# A nanobody against ribosomal protein uS11

The nanobody covers a surface of bacterial small ribosomal subunit protein uS11 made of β-strands, neighbouring helices and a positively charged loop near the N-terminus.

Target sequence: MARRESKRSKIKRTISNGRANIHATFNNTIVTISDPQGNVVVWGSAGSSGFKGSRKSTPFAARKAAEVVIRAAKDLGLRELDVFVKGPGPGREAAIRAIQASGVKVRSISDVTPIPHNGVRPPKKRRV

Starting nanobody: QVQLQESGGGLVQAGDSLRLSCAASGRTISDYSMGWFRQAPGKEREFVAASGDITFYADSVKGRFTISRNNAKNTVYLQMNSLKPEDTAVYYCVAVESEVPSIRSFYTGDGYWGQGTQVTVSS

Backbone model:
């Protein structure tokens, strides 16, 4: 019997404080909710929301992704979070606004886009 | 409903590699949030890795473990390199229903668990 049927159970998790990470590239917007230690709890993207091609790079697709992700996190008890935003993509502001409109307290919003060390690009590799 | 069967566990030495497989049947794995959890003796189950558009790993295994999938075979894999005695546990494959387009989570729906496969790493 056990080999024919997987055991069904639910992993219980409650999260009241968290972090939102928005990664907005030109081709997609990814939204992740994690606990304060950085353990991911809920995630989604404009691409996984059923939008394809140029539609997944739109502000609308990004807003939808953020809305469904934050709602799932609220169902787990989320009340407050810090937002971390990476990348310049067109969904950046739409995802932030969706989180701000969610009823979850946004304690801070930070741009964490990586900056090259010392701001100097490495020399290009030369070919003979 | 989805059925999950893990395989590939065993007894190995520290520093060795193992590859775990999770064969799914009944439903396609694309409909689920797929991942691996583990449970050491006397401890609670802990998250190891998540498969999807983005992969995530527990800090303790990042850089050593790689999750992957083969949709044609309806199978998820966990490649475990540089194994340590602390990795000793029963490893479980999990599938959690994706209720809504666009989201993945192990905590928002019913989970379907395999029976587990034992991994033992001796020093």
């Amino acid at each position: 019997m056990a080999r024919r049927e997987s055991k069904r159970s639910k992993i219980k998790r409650t999260i009241s404080n968290g972090r939102a990470n928005i990664h907005a590239t030109f081709n997609n917007t990814i939204v992740t909710i994690s606990d304060p230690q950085g353990n991911v709890v809920v995630w989604g993207s404009a691409g996984s929301s059923g939008f394809k091609g140029s539609r997944k790079s739109t502000p609308f697709a990004a807003r939808k992704a953020a809305e469904v992700v934050i709602r799932a996190a609220k169902d787990l008890g989320l009340r407050e979070l810090d937002v971390f935003v990476k990348g310049p993509g067109p969904g950046r502001e739409a995802a932030i606004r969706a989180i701000q409109a969610s009823g979850v307290k946004v304690r801070s919003i930070s741009d964490v886009t990586p900056i090259p060390h010392n701001g100097v690009r490495p020399p290009k590799k030369r070919r003979v | 409903q989805v059925q999950l069967q893990e395989s590939g566990g065993g007894l190995v030495q520290a520093g060795d590699s193992l590859r775990l497989s999770c064969a799914a049947s009944g439903r396609t794995i694309s409909d689920y949030s797929m991942g691996w959890f583990r449970q050491a003796p006397g401890k609670e189950r802990e998250f190891v890795a998540a498969s999807g558009d983005i992969t995530f790993y527990a800090d303790s295994v990042k850089g050593r473990f790689t999750i992957s999938r083969n949709n044609a075979k309806n199978t998820v894999y966990l490649q475990m390199n540089s194994l340590k005695p602390e990795d000793t546990a029963v490893y479980y494959c999990v599938a959690v229903e994706s209720e809504v387009p666009s989201i993945r989570s192990f905590y928002t729906g019913d989970g379907y668990w395999g029976q587990g496969t034992q991994v033992t790493v001796s020093s």

Residues are numbered sequentially along each chain. All structures and binding effects here are computed and would need experimental confirmation. Each design makes replacements in the parent sequence, the best nanobody so far, and is compared with it.

## Design 1

How would you describe the impact of S105P and Y107F on binding?

Prediction: Strongly negative, most likely. In the parent's CDR3, Ser105 hydrogen-bonds to the target's Val41 backbone, and Tyr107 packs against target Ile11, Arg13 and Val41. Both replacements remove a hydroxyl, and proline also constrains the loop. No reliable pose emerges, and this design cannot separate their effects.

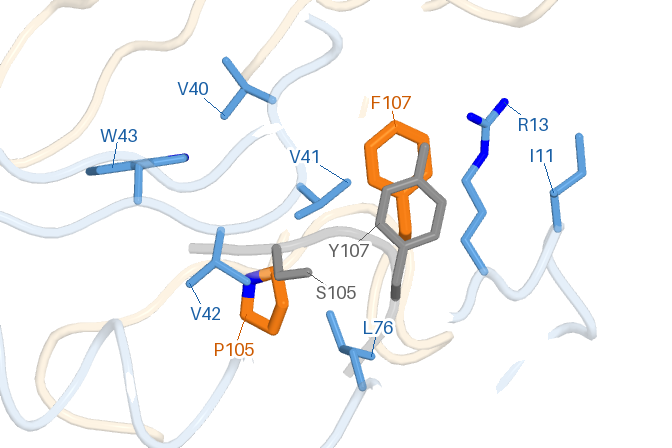
S105P and Y107F near target Ile11, Arg13 and Val41, with old side chains gray, new ones orange and target residues blue. Dashes in these pictures mark polar contacts in a single prediction; the text goes by what most predictions agree on, which may be fewer bonds.

## Design 2

Would F106N be considered an affinity-maturing change?

Prediction: No, it erodes affinity sharply. CDR3's Phe106 rests on the target's Trp43. Small, polar asparagine probably cannot replace that aromatic packing, and the binder's placement becomes uncertain.

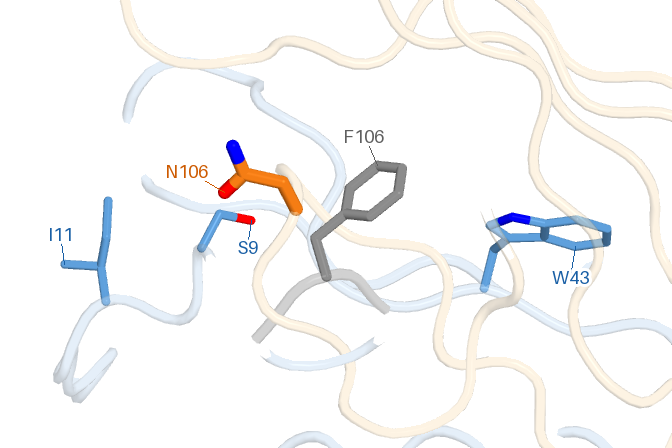
F106N with target Ile11 and Trp43.

## Design 3

Which direction does binding move with F106W?

Prediction: Downward, though less than with asparagine. Tryptophan keeps an aromatic ring to offer the target's Trp43, but yields no dependable pose. The site seems to need phenylalanine's size as well as its character.

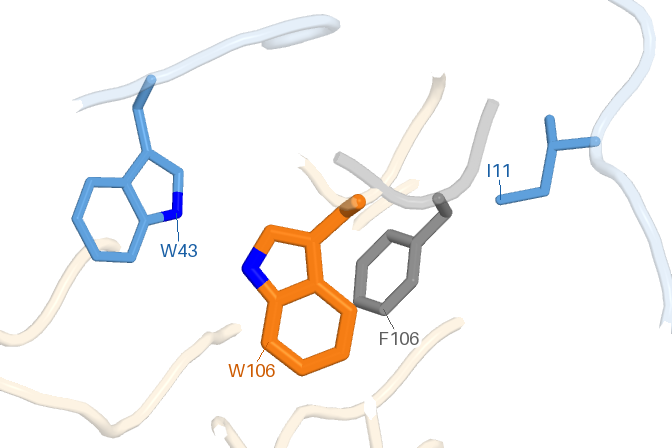
F106W with target Ile11 and Trp43.

## Design 4

Is the nanobody a better or worse binder after I54T?

Prediction: It binds better. In CDR2, the smaller, more polar threonine keeps isoleucine's contact with target Ile30. Elsewhere, binder Phe47 gains packing on target Val40, Ile103 reaches target Ala72, and Trp113 forms a backbone hydrogen bond to target Ser6. The benefit may therefore be indirect. I54T joins the parent sequence.

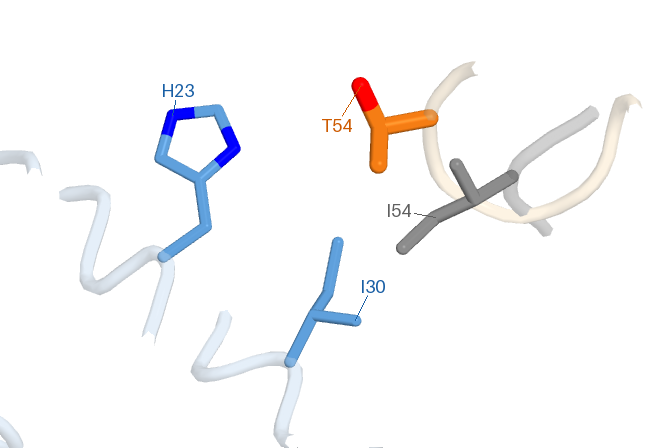
I54T with target His23 and Ile30.

## Design 5

How is binding affected by G111L?

Prediction: Negatively. CDR3's Gly111 shares a backbone hydrogen bond with target Ser9. Leucine trades it for packing on target Ile11, and the bond from binder Trp113 to Ser6 also disappears. Binder Ser102 gains contact with target Val68, but the added packing apparently cannot repay the lost bonds.

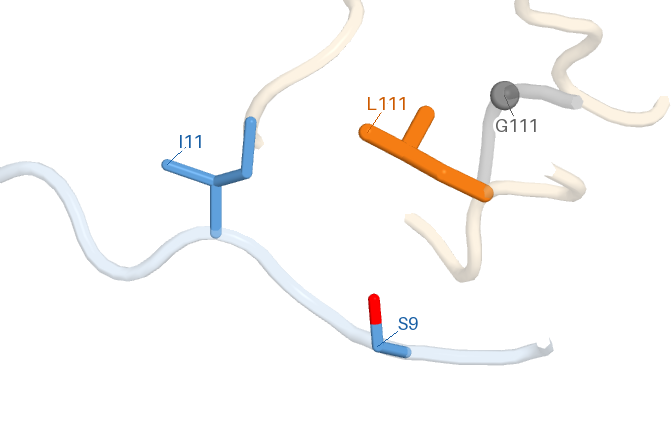
G111L with target Ser9 and Ile11.

## Design 6

How is the thermodynamic favourability of binding affected by Y107H?

Prediction: It goes far down. The parent's Tyr107 now touches target Leu76 as well as Ile11, Arg13 and Val41. Histidine's shorter, more polar ring may fail to span this site, and the model finds no convincing pose.

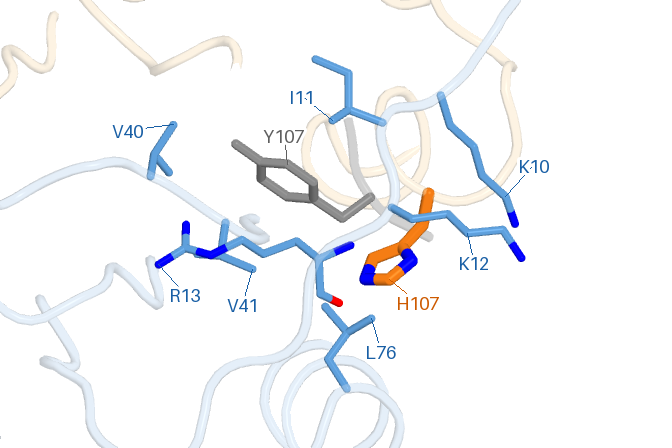
Y107H laid onto the parent's pose, near target Ile11, Arg13, Val41 and Leu76.

## Design 7

How would you describe the impact of D110N?

Prediction: Very negative, most likely. CDR3's Asp110 packs against target Arg8 and forms a salt bridge with it. Asparagine has a similar shape but no charge, so losing that attraction plausibly explains why the pose becomes unreliable.

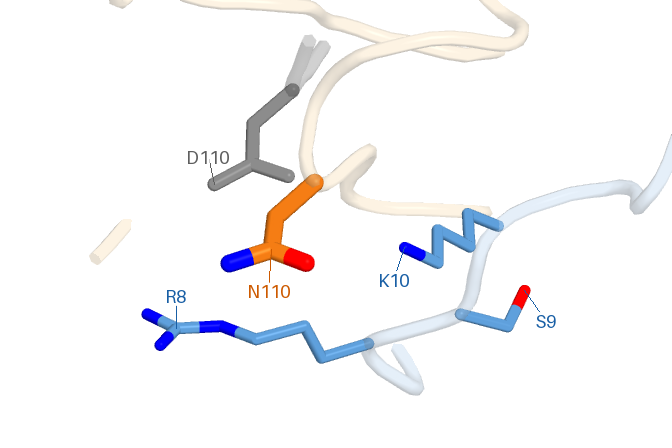
D110N with target Arg8, Ser9 and Lys10.

## Design 8

Would Y107F on its own mature affinity?

Prediction: No, affinity falls steeply. Phenylalanine removes only the hydroxyl from the ring lying among target Ile11, Arg13, Val41 and Leu76, yet no trustworthy pose remains. With histidine also unfavourable, the whole tyrosine side chain seems to matter, although its packing contacts do not reveal the hydroxyl's role.

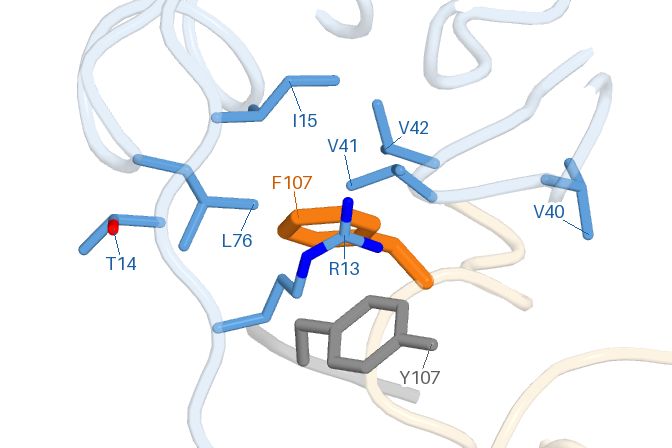
Y107F laid onto the parent's pose, near target Arg13, Val41 and Leu76.

## Design 9

Which way does binding move with G109E?

Prediction: Downward. Glycine and glutamate alike only graze target Ser9 and Lys10, and the new charge gains no salt bridge. The contacts leave the loss unexplained, though CDR3 may need glycine's flexibility here.

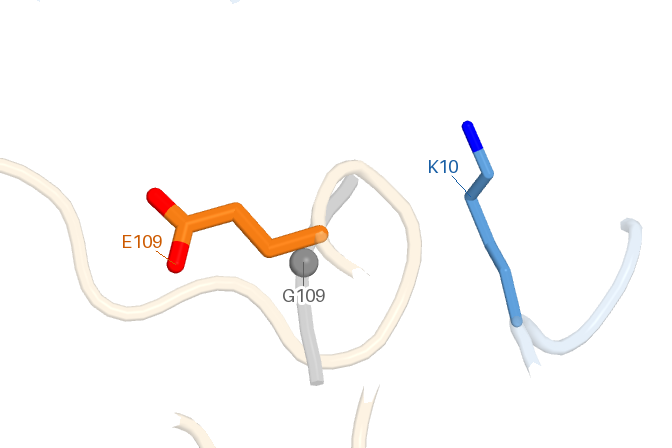
G109E with target Lys10.

## Design 10

Does V100A make a better or worse binder than the parent sequence?

Prediction: It binds much worse, with no well-defined pose. CDR3's Val100 has no persistent target contact in this parent, so lost contacts offer no explanation. Its branched side chain might support the loop's shape.

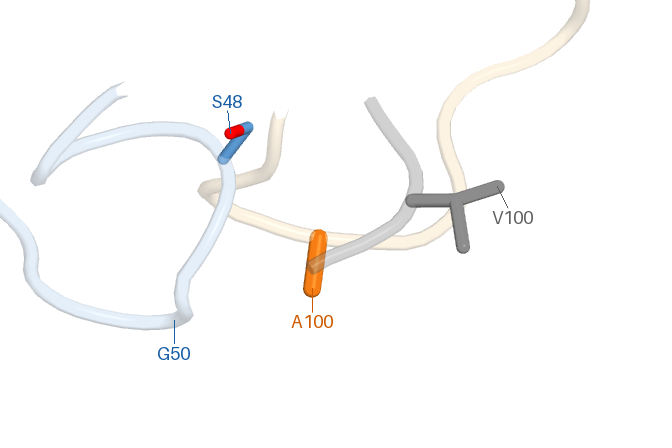
V100A laid onto the parent's pose, near target Ser48 and Gly50.

## Design 11

How do F56L and D110N together affect binding?

Prediction: Very negatively, leaving the placement uncertain. CDR2 loses the aromatic ring that lies on target Thr32 and Trp43, while CDR3 loses the charge that pairs with target Arg8. D110N alone already causes a large predicted drop, so leucine's effect remains unknown.

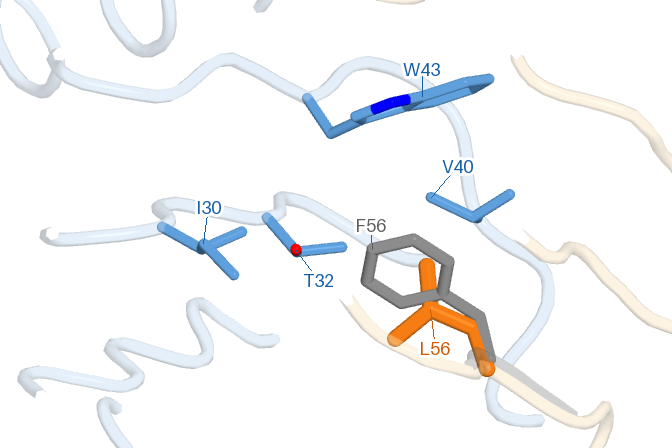
F56L laid onto the parent's pose, near target Thr32, Val40 and Trp43.

## Design 12

How does the thermodynamic favourability of binding change with S33T and G111Q?

Prediction: It goes up. In CDR1, Ser33 only brushes target Trp43, whereas threonine, with its extra methyl, packs against it. Gln111 gives up glycine's bond to target Ser9 but lies against Lys10 and hydrogen-bonds to the Ile11 backbone, which leucine's side chain cannot do.

The pose shifts: binder Arg45 now bonds to the Ser9 backbone, while Trp113 loses its bond to Ser6. Neither replacement can take sole credit, and both enter the parent sequence.

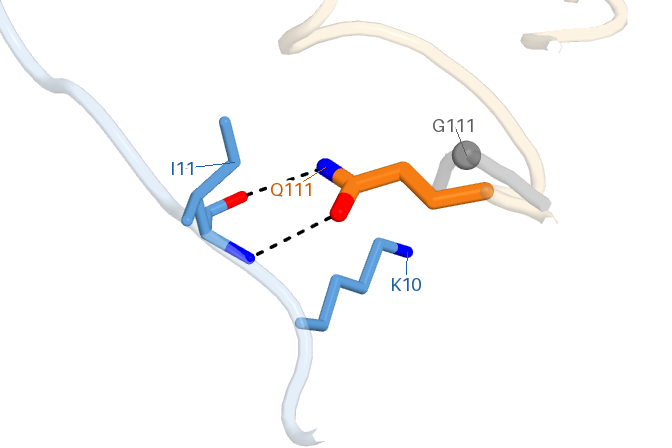
G111Q with target Lys10 and Ile11, the old binder laid onto the new pose.

## Design 13

What is the impact of T33S and G109R on binding?

Prediction: Strongly negative, most likely. Serine gives up the packing on target Trp43, and Arg109 scarcely reaches target Lys10 while bringing positive charge near a basic loop. Binder Arg45 loses its bond to Ser9, and Phe56 moves from target Val40 to Ile30. New contacts from binder Asp53 and Ser102 to target Ser48 apparently do not compensate. Either replacement could be responsible.

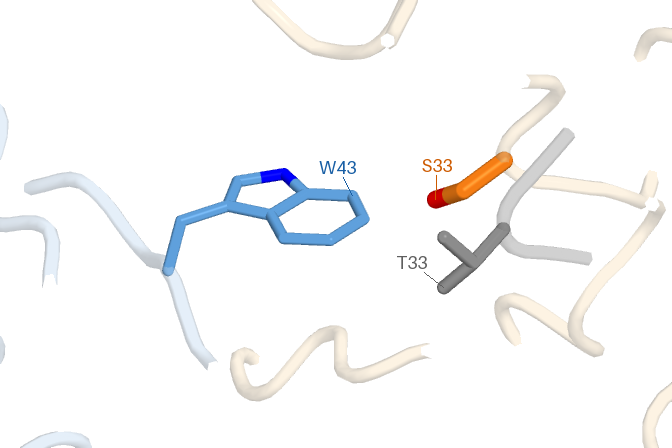
T33S with target Trp43.

## Design 14

Would S102R count as an affinity-maturing change?

Prediction: No, affinity stays about flat. This CDR3 position keeps its hydrogen bond to target Ser48, made through the backbone and so available to either residue. Arginine adds packing on Ser48 and Ser49, perhaps offset by binder Phe106 losing contact with Trp43. The parent keeps serine.

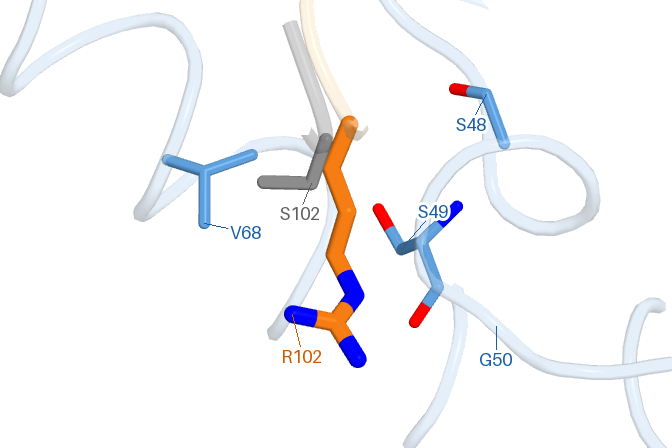
S102R with target Ser48, Ser49 and Val68.

## Design 15

In which direction does I103L move binding?

Prediction: Upward. In this parent, CDR3's Ile103 packs on target Val42, Val68 and Val69. Leucine keeps all three and also reaches Ala72, so its different branching seems to suit this hydrophobic patch between strand and helix. I103L is carried forward.

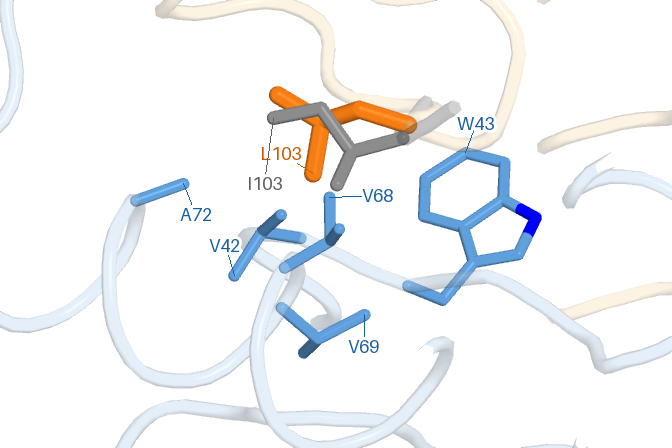
I103L with target Val42, Val68, Val69 and Ala72.

## Design 16

Is the nanobody a better or worse binder with V100M and G109H?

Prediction: It binds far worse, and its pose is unresolved. The parent's Val100 and Gly109 only skim target Val68 and Lys10, respectively. Longer side chains might distort CDR3, but the contacts cannot explain the drop or assign it to either replacement.

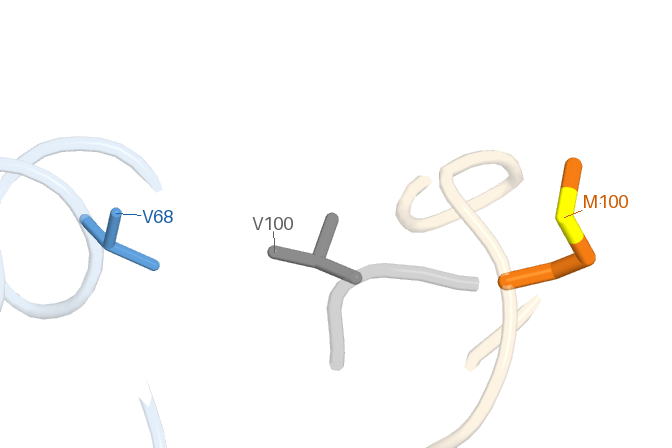
V100M laid onto the parent's pose, near target Val68.

## What this target wants from a binder

The best nanobody is Design 15, carrying S33T, I54T, I103L and G111Q. It is predicted to bind far better than the starting sequence, with moderate confidence in its interface.

Final sequence: QVQLQESGGGLVQAGDSLRLSCAASGRTISDYTMGWFRQAPGKEREFVAASGDTTFYADSVKGRFTISRNNAKNTVYLQMNSLKPEDTAVYYCVAVESEVPSLRSFYTGDQYWGQGTQVTVSS

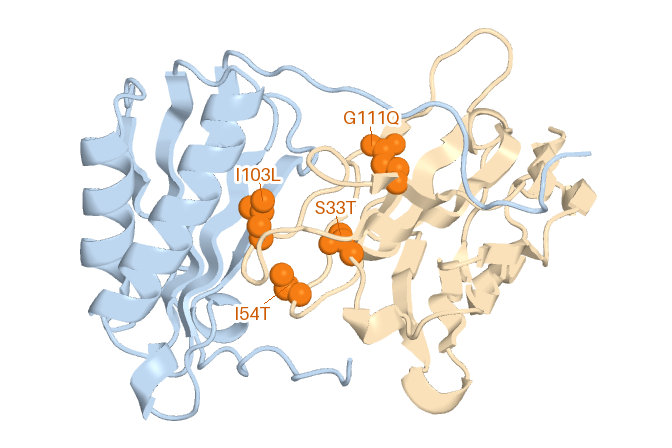
The final complex, with the target pale blue, the binder pale orange and side chains that differ from the start as orange spheres.

The predictions favor surrounding the target's Trp43 with binder Thr33, Ala50, Phe56, Arg104 and Phe106, while Arg104 and Ser105 hydrogen-bond to that strand's backbone. They favor leucine at 103 for the hydrophobic patch, threonine at 54 beside target Ile30, and tyrosine at 107 between target Ile11 and Leu76. Along the basic loop, they favor hydrogen-bonding side chains: binder Arg45, and Gln111 as tested together with Thr33.

They disfavor asparagine or tryptophan at 106, phenylalanine or histidine at 107, and leucine at 111. Neutralizing Asp110 is costly in the earlier pose, although its salt bridge is not among the final contacts. Val100 and Gly109 are best kept despite their scant contact, since every design that replaces either is predicted to bind worse.